# Fitting an antibody to a charged CARD surface

How does an antibody grip a surface where acids and bases crowd around small polar groups and a few hydrophobic side chains? Every polar group it buries gives up water and needs a new partner. That is the problem posed by this largely helical site on a CARD domain-containing protein from Clupeocephala.

Target sequence: SSVVPGQRQSDKGHFVDRNRKELIDRVSNVVPILDHLLQEKVLKDEQYDDAMAERTAQTKMRFLFSGPLKSAGVRGKDVLLSALKEYEPYLIEDLEEKEG

Starting antibody variable domains: VH: QVQLVQSGAEVKKPGASVKVSCKASGYTFTDYQIHWVRQAPGQGLEWMGNILPDSGYANYAEKFKNRVTMTRDTSISTAYMELSRLRSDDTAVYYCAREDPLIGLDYWGQGTLVTVSS VL: DIVMTQSPLSLPVTPGEPASISCRSSQNFSKGKSNRNIEWYLQKPGQSPQLLIYKASTRASGVPDRFSGSGSGTDFTLKISRVEAEDVGVYYCFQSLYNPKTFGQGTKVEIK

Folding the sequences together gives this model.
């Protein structure tokens, strides 16, 4: 099904989706971010445990994007962005600058 | 057994660059981040930055971001820290340390003394 | 930058006596699991730092049980119940939650 024709409000998608590759490759402070997502109930306990079981920052972030974040909606992605701004402020500043 | 073995001491003049290596063994190199910490003579520990060996991305403390580059070569399990435009107050022992994300900086290299003098 | 302030900076101790080192942070670490990012390191004379305590209160592998860590929020404490000669060195608290990651100034423990 489609949205109303001719009423595309944005063609960019959410900031975290637009920057998926950069976030997977560059976020190093992943555990505090996962803690935040659990606190804000974006992740259930099982999802948090699965992400924590991934070996590296890169694989933890990839797990997040490949599963929990797909079903998190705009609210969940906003919570993720909030955590990124707190714990990865220079990365987010850089990505925002590159998007103009 | 986990080991981090660093390159030997260096003497440099102001304005030069130094590149310190940190060779890891006893674990899967790309599974753990490497941090760089320095210690000026008689002073405390100062975090400089870290590198994600799987992606190669590095984070730098703002104080060093214009002069430091952290890299790695996964084929030889080695991390590098290069500091440019050296000043006398860069004289320090430079350490690499491995981060276990559930524990902390659990293994440290032996340190590399870099002396900057005119 | 998060400032970690240690007290005292110098701590002469008689062998067998307890020692206590305070670390105060400029940022509150009481939300969620944020205290998991508080660690203590010991640097013995002529050696590299070694991890002593992580998650504010968990002893690293091989660390004797005379060492204990505690605290939350802005106040963290390392205690040595009975100081031994091998405990001489400089103790650093460390926060790894916020970049740049920051150490305290160090507390030099020595036998008097």

All structures here are computed, and each effect on binding comes from a calculated assessment of the interface rather than a measurement. Numbering runs sequentially along each chain, not by an antibody convention. Antibody residues are marked heavy or light, and all others belong to the target. Each variant is made from the template, the best design so far, and compared with it.

## The heavy loops and the edge of light CDR3

Problem: What does heavy Y57R do in CDR2?

Solution: It is predicted to be neutral, so the template stays. The tyrosine lies against target R26 and hydrogen-bonds to it. Arginine contacts D25 and R26 and forms a salt bridge with E22, a gain perhaps offset by repulsion from R26.

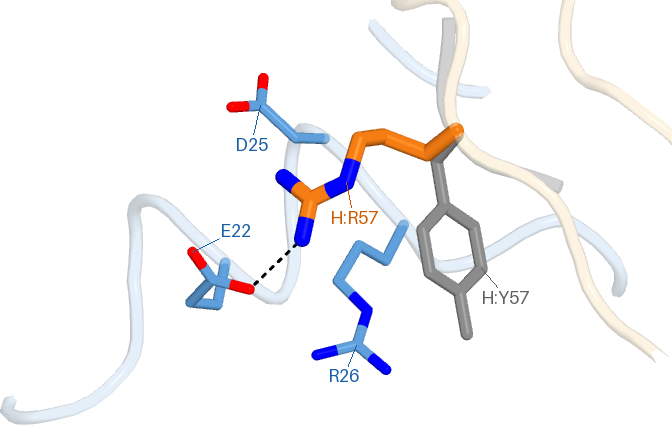
Heavy Y57R, with the old side chain in gray, the new in orange, and target E22, D25 and R26 in blue. Throughout, dashed lines are the polar contacts of just the one model drawn; a bond that most other predictions lack is treated as absent in the text.

Problem: How does heavy Y32Q fare together with light K101N?

Solution: The pair ranks worse and is dropped. Heavy position 32 has no steady target contact either way, while light 101 loses a glancing touch with N29. The antibody also docks differently, and neither mutation can be blamed alone.

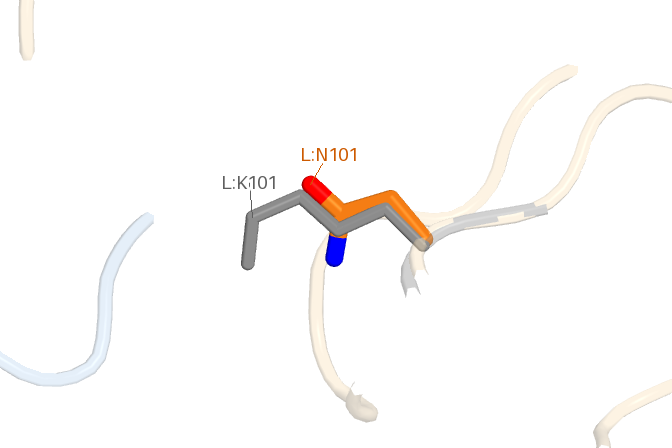
Light K101N, with the old binder laid onto the new pose and no target residue near enough to draw.

Problem: What follows from heavy S55N?

Solution: This mutation is predicted to be deleterious and is not kept. Both residues hydrogen-bond to the backbone of D25, but only serine also nestles against that residue. The larger amide may fit less closely.

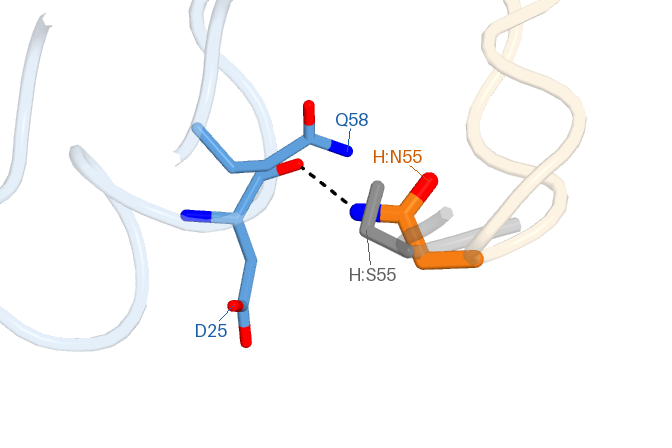
Heavy S55N beside target D25 and Q58.

Problem: What if heavy Y32R is combined with light S96A?

Solution: The ranking hardly moves, and the template stands. Heavy 32 still lacks a steady partner, and light 96 trades a faint contact with N29 for one with R55. The pose changes, but neither position holds the target firmly in either arrangement.

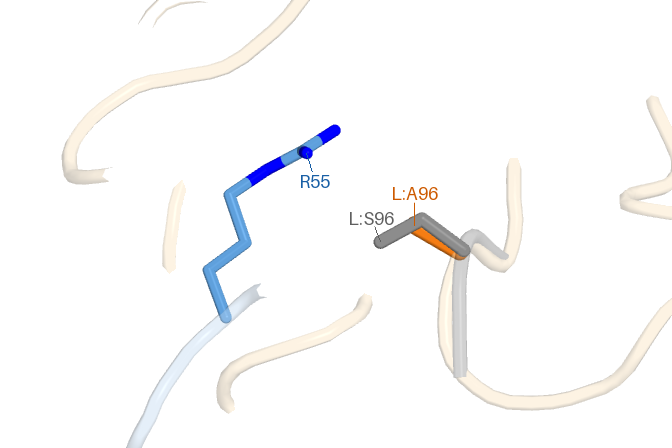
Light S96A near target R55, with the old binder laid onto the new pose.

Problem: Where does heavy Y32N with heavy S55V rank?

Solution: It ranks far worse and is discarded. No reliable docking emerges, so the new contacts are unknown. Branched valine may crowd the spot where serine meets D25, although the accompanying mutation could also contribute.

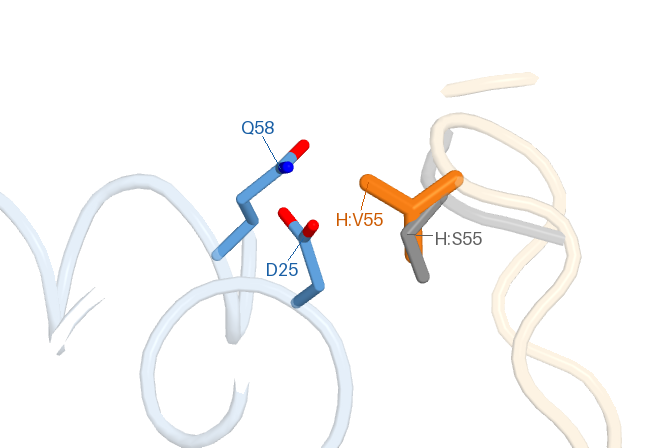
Heavy S55V near target D25 and Q58, with the variant laid onto the earlier pose.

## Light CDR3 and heavy CDR2

Problem: What is the effect of light N99Y?

Solution: The variant ranks better and becomes the template. Asparagine only grazes Y87 and Y90, whereas tyrosine hydrogen-bonds to S28 and rests against N29. Fuller contact from a less polar side chain is a plausible reason.

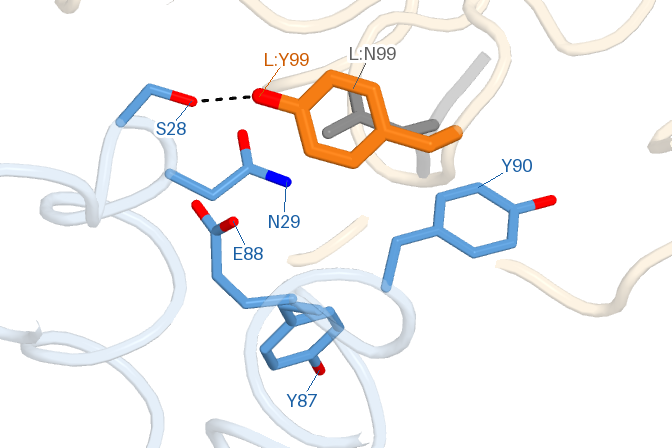
Light N99Y among target S28, N29, Y87 and Y90.

Problem: How does heavy Y57M compare with this template?

Solution: It is predicted to be strongly deleterious, so tyrosine stays. Both side chains touch R26, so the contacts alone do not explain the drop. Tyrosine and the tolerated arginine each carry a flat group that might stack on R26, which methionine lacks.

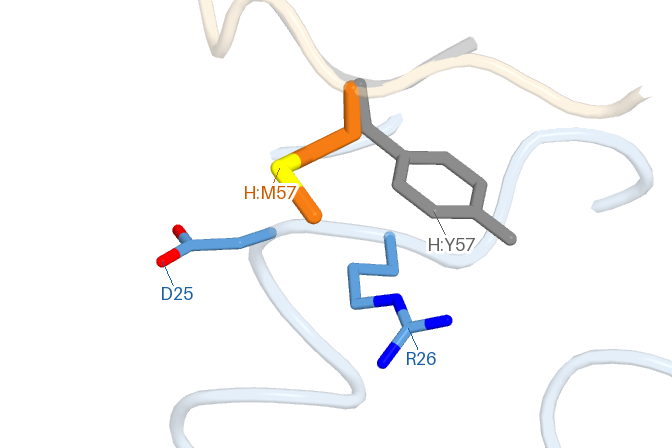
Heavy Y57M beside target D25 and R26.

Problem: What comes of light L97Y?

Solution: The prediction is neutral, and leucine is retained. Tyrosine preserves the backbone hydrogen bond to N29 and the contacts with P32 and Y87, and adds a hydrogen bond to D35. Elsewhere, heavy Q33 settles against S28 while heavy L102 leaves M52, so gains and losses may cancel.

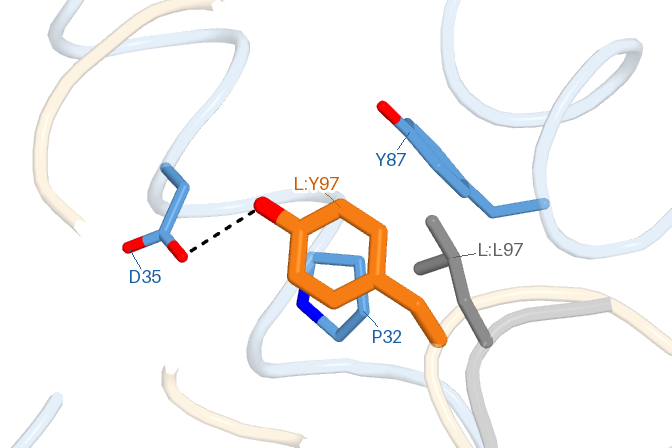
Light L97Y with target P32, D35 and Y87.

Problem: What happens with heavy L52F plus heavy D54E?

Solution: Together they rank worse and are set aside. Phenylalanine spreads across R26, V27 and S28, where leucine meets only S28, and glutamate loses the aspartate's hydrogen bond to T56. Heavy Q33 and heavy N59 also lose their hydrogen bonds to S28, and heavy D31 fits less closely against R55. The combined bulk may disturb this polar network.

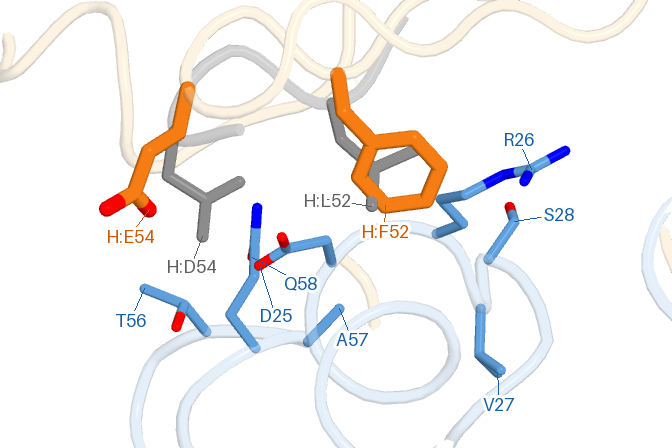
Heavy L52F and heavy D54E with target R26, V27, S28, T56 and Q58.

Problem: How does the interface respond to heavy Y57E?

Solution: The variant ranks far worse and is rejected. An acid might seem a natural partner for R26, yet the pose changes and glutamate lies against G73 and V74 instead. This again suggests that a broad, flat group matters more here than opposite charge.

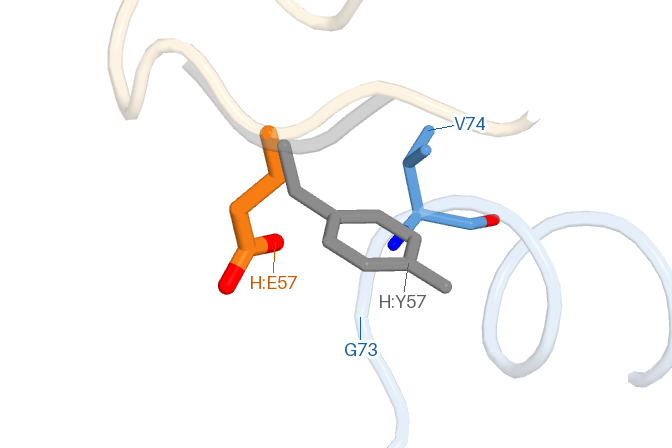
Heavy Y57E near target G73 and V74, with the old binder laid onto the new pose.

Problem: What does heavy N50D bring?

Solution: A strongly deleterious effect is predicted, so asparagine remains. It only brushes S28 in the template, but with aspartate the antibody finds no dependable pose. Burying an unpaired charge near S28 may be costly.

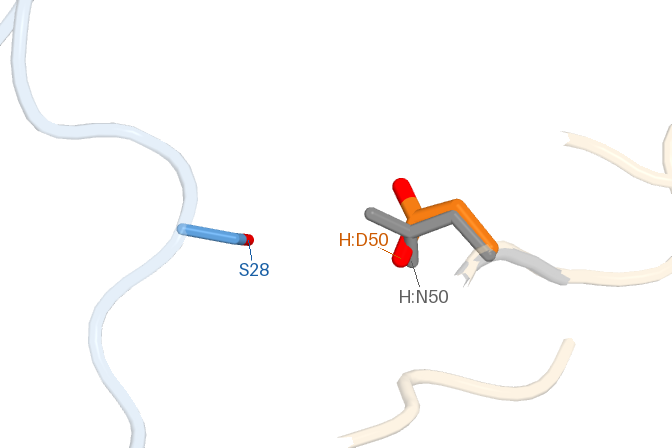
Heavy N50D near target S28, with the variant laid onto the earlier pose.

## CDR1 and CDR3 of both chains

Problem: Where does light K33G land?

Solution: It ranks about level with the template and is not adopted. Lysine leans on D35, which glycine scarcely reaches, and light Y99 loses its contact with N29. The lysine apparently contributes little despite its acidic neighbor.

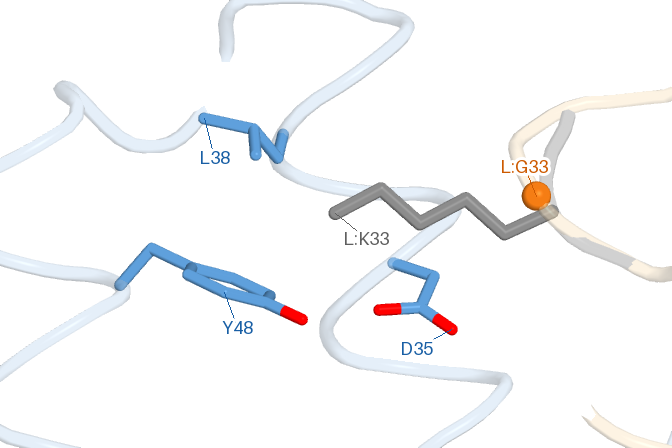
Light K33G with target D35, L38 and Y48.

Problem: What results from light Y99V?

Solution: It is predicted to be neutral, and tyrosine carries on. Valine gives up the S28 hydrogen bond and the N29 contact but sits against Y90. That hydrogen bond therefore seems dispensable if the side chain finds close contact elsewhere.

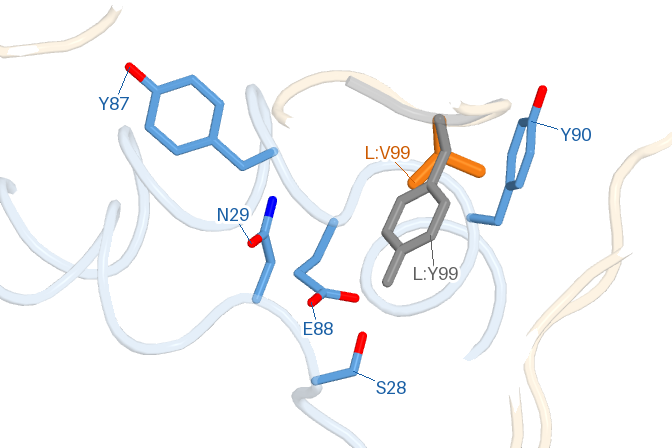
Light Y99V among target S28, N29, Y87 and Y90.

Problem: How do heavy D31K and heavy L52I perform together?

Solution: This variant ranks worse and is left behind. In an altered pose, lysine has no steady partner in place of the aspartate's salt bridge with R55, and heavy 52 shifts from S28 to D25. Charge reversal is a plausible cause, but its effect is not isolated.

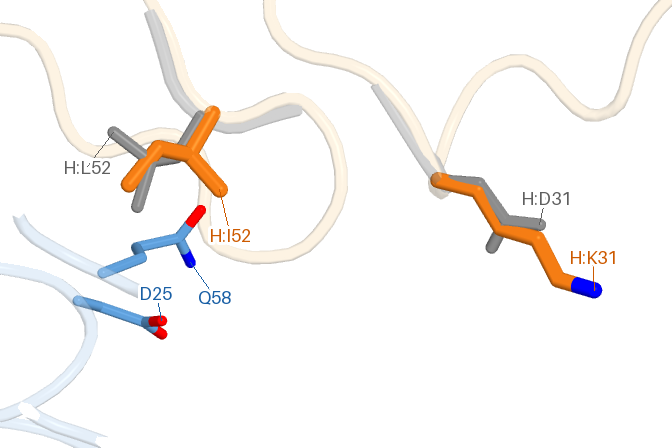
Heavy L52I and heavy D31K with target D25 and Q58, the old binder laid onto the new pose.

Problem: What does heavy P101L do in CDR3?

Solution: It is predicted to be beneficial and joins the template. Proline just skims V31, while leucine reaches T56, A57 and K60. Heavy Q33 also gains contact with S28, although heavy L102 leaves M52 and light Y99 leaves N29. Longer reach, or release from proline's backbone constraint, may explain the gain.

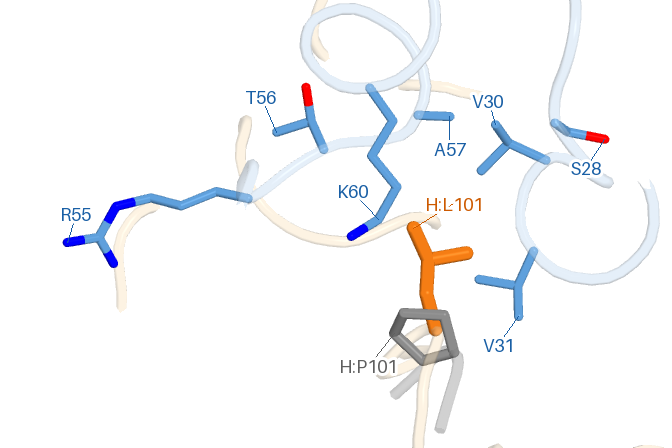
Heavy P101L with target V31, T56, A57 and K60.

Problem: What if light K33Y arrives with light S34H?

Solution: The pair ranks better, and both are carried forward. Tyrosine keeps the D35 contact and extends to hydrophobic L38, while histidine hydrogen-bonds to Y87 where serine has no steady partner. Light Y99 regains N29, though heavy L101 loses A57 and light R36 loses V31. Wider coverage by this loop probably helps, but the credit cannot be divided.

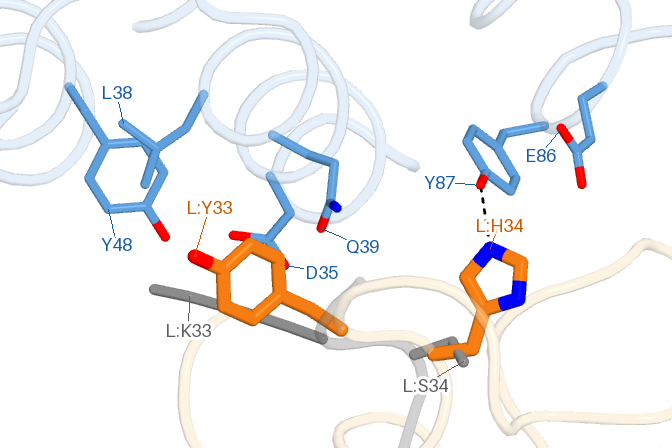
Light K33Y and light S34H with target D35, L38 and Y87.

Problem: How does heavy L101H fare?

Solution: The ranking is essentially unchanged, so leucine stays. Histidine keeps the K60 contact and adds V31. Light K31 and light Y33 gain hydrogen bonds to target H36, while light Y33 leaves L38. Reaching K60 may matter more than being strictly hydrophobic.

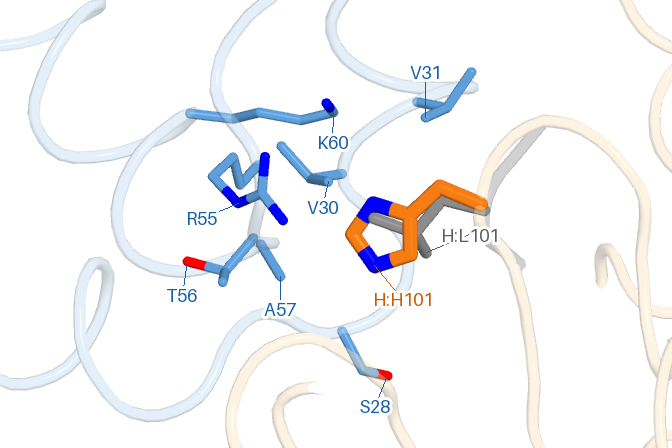
Heavy L101H with target V31, T56, A57 and K60.

## The whole interface

The best design combines light N99Y, heavy P101L, light K33Y and light S34H. It ranks far better than the start, and its interface is predicted with confidence.

Final sequences: VH: QVQLVQSGAEVKKPGASVKVSCKASGYTFTDYQIHWVRQAPGQGLEWMGNILPDSGYANYAEKFKNRVTMTRDTSISTAYMELSRLRSDDTAVYYCAREDLLIGLDYWGQGTLVTVSS VL: DIVMTQSPLSLPVTPGEPASISCRSSQNFSKGYHNRNIEWYLQKPGQSPQLLIYKASTRASGVPDRFSGSGSGTDFTLKISRVEAEDVGVYYCFQSLYYPKTFGQGTKVEIK

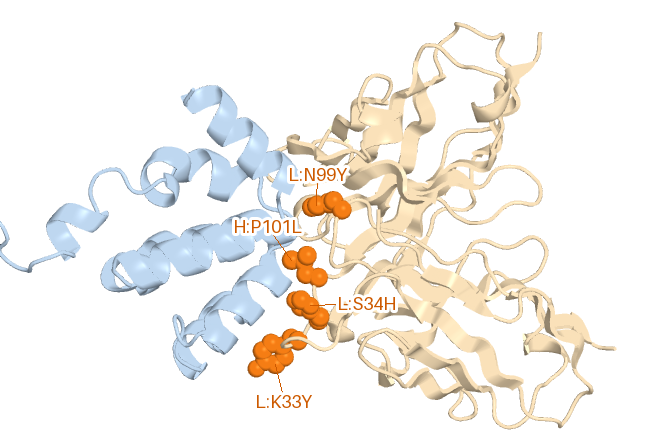
The final complex, with the target in pale blue, the binder in pale orange and side chains that differ from the start as orange spheres.

The predictions favor a polar center around target S28 and N29, hydrogen-bonded by heavy Q33, heavy N59, light Y99 and the backbone of light L97. Beside it, they favor a small serine at heavy 55 against D25 and a flat group at heavy 57 against R26. Heavy D31 pairs with R55, and heavy D54 bonds to T56, though neither is tested alone.

Around that center, the models prefer side chains that make fuller contact: tyrosine or valine at light 99, leucine or histidine at heavy 101, and light Y33 with light H34 toward L38 and Y87. Light R36 supplies a salt bridge to D35, and light Y98 covers E86 and Y87.

The predictions argue against methionine or glutamate at heavy 57, aspartate at heavy 50, a larger residue at heavy 55, joint enlargement of heavy 52 and 54, and heavy D31K paired with heavy L52I. Overall, they favor preserving heavy CDR2 while extending contact from the light loops and heavy CDR3.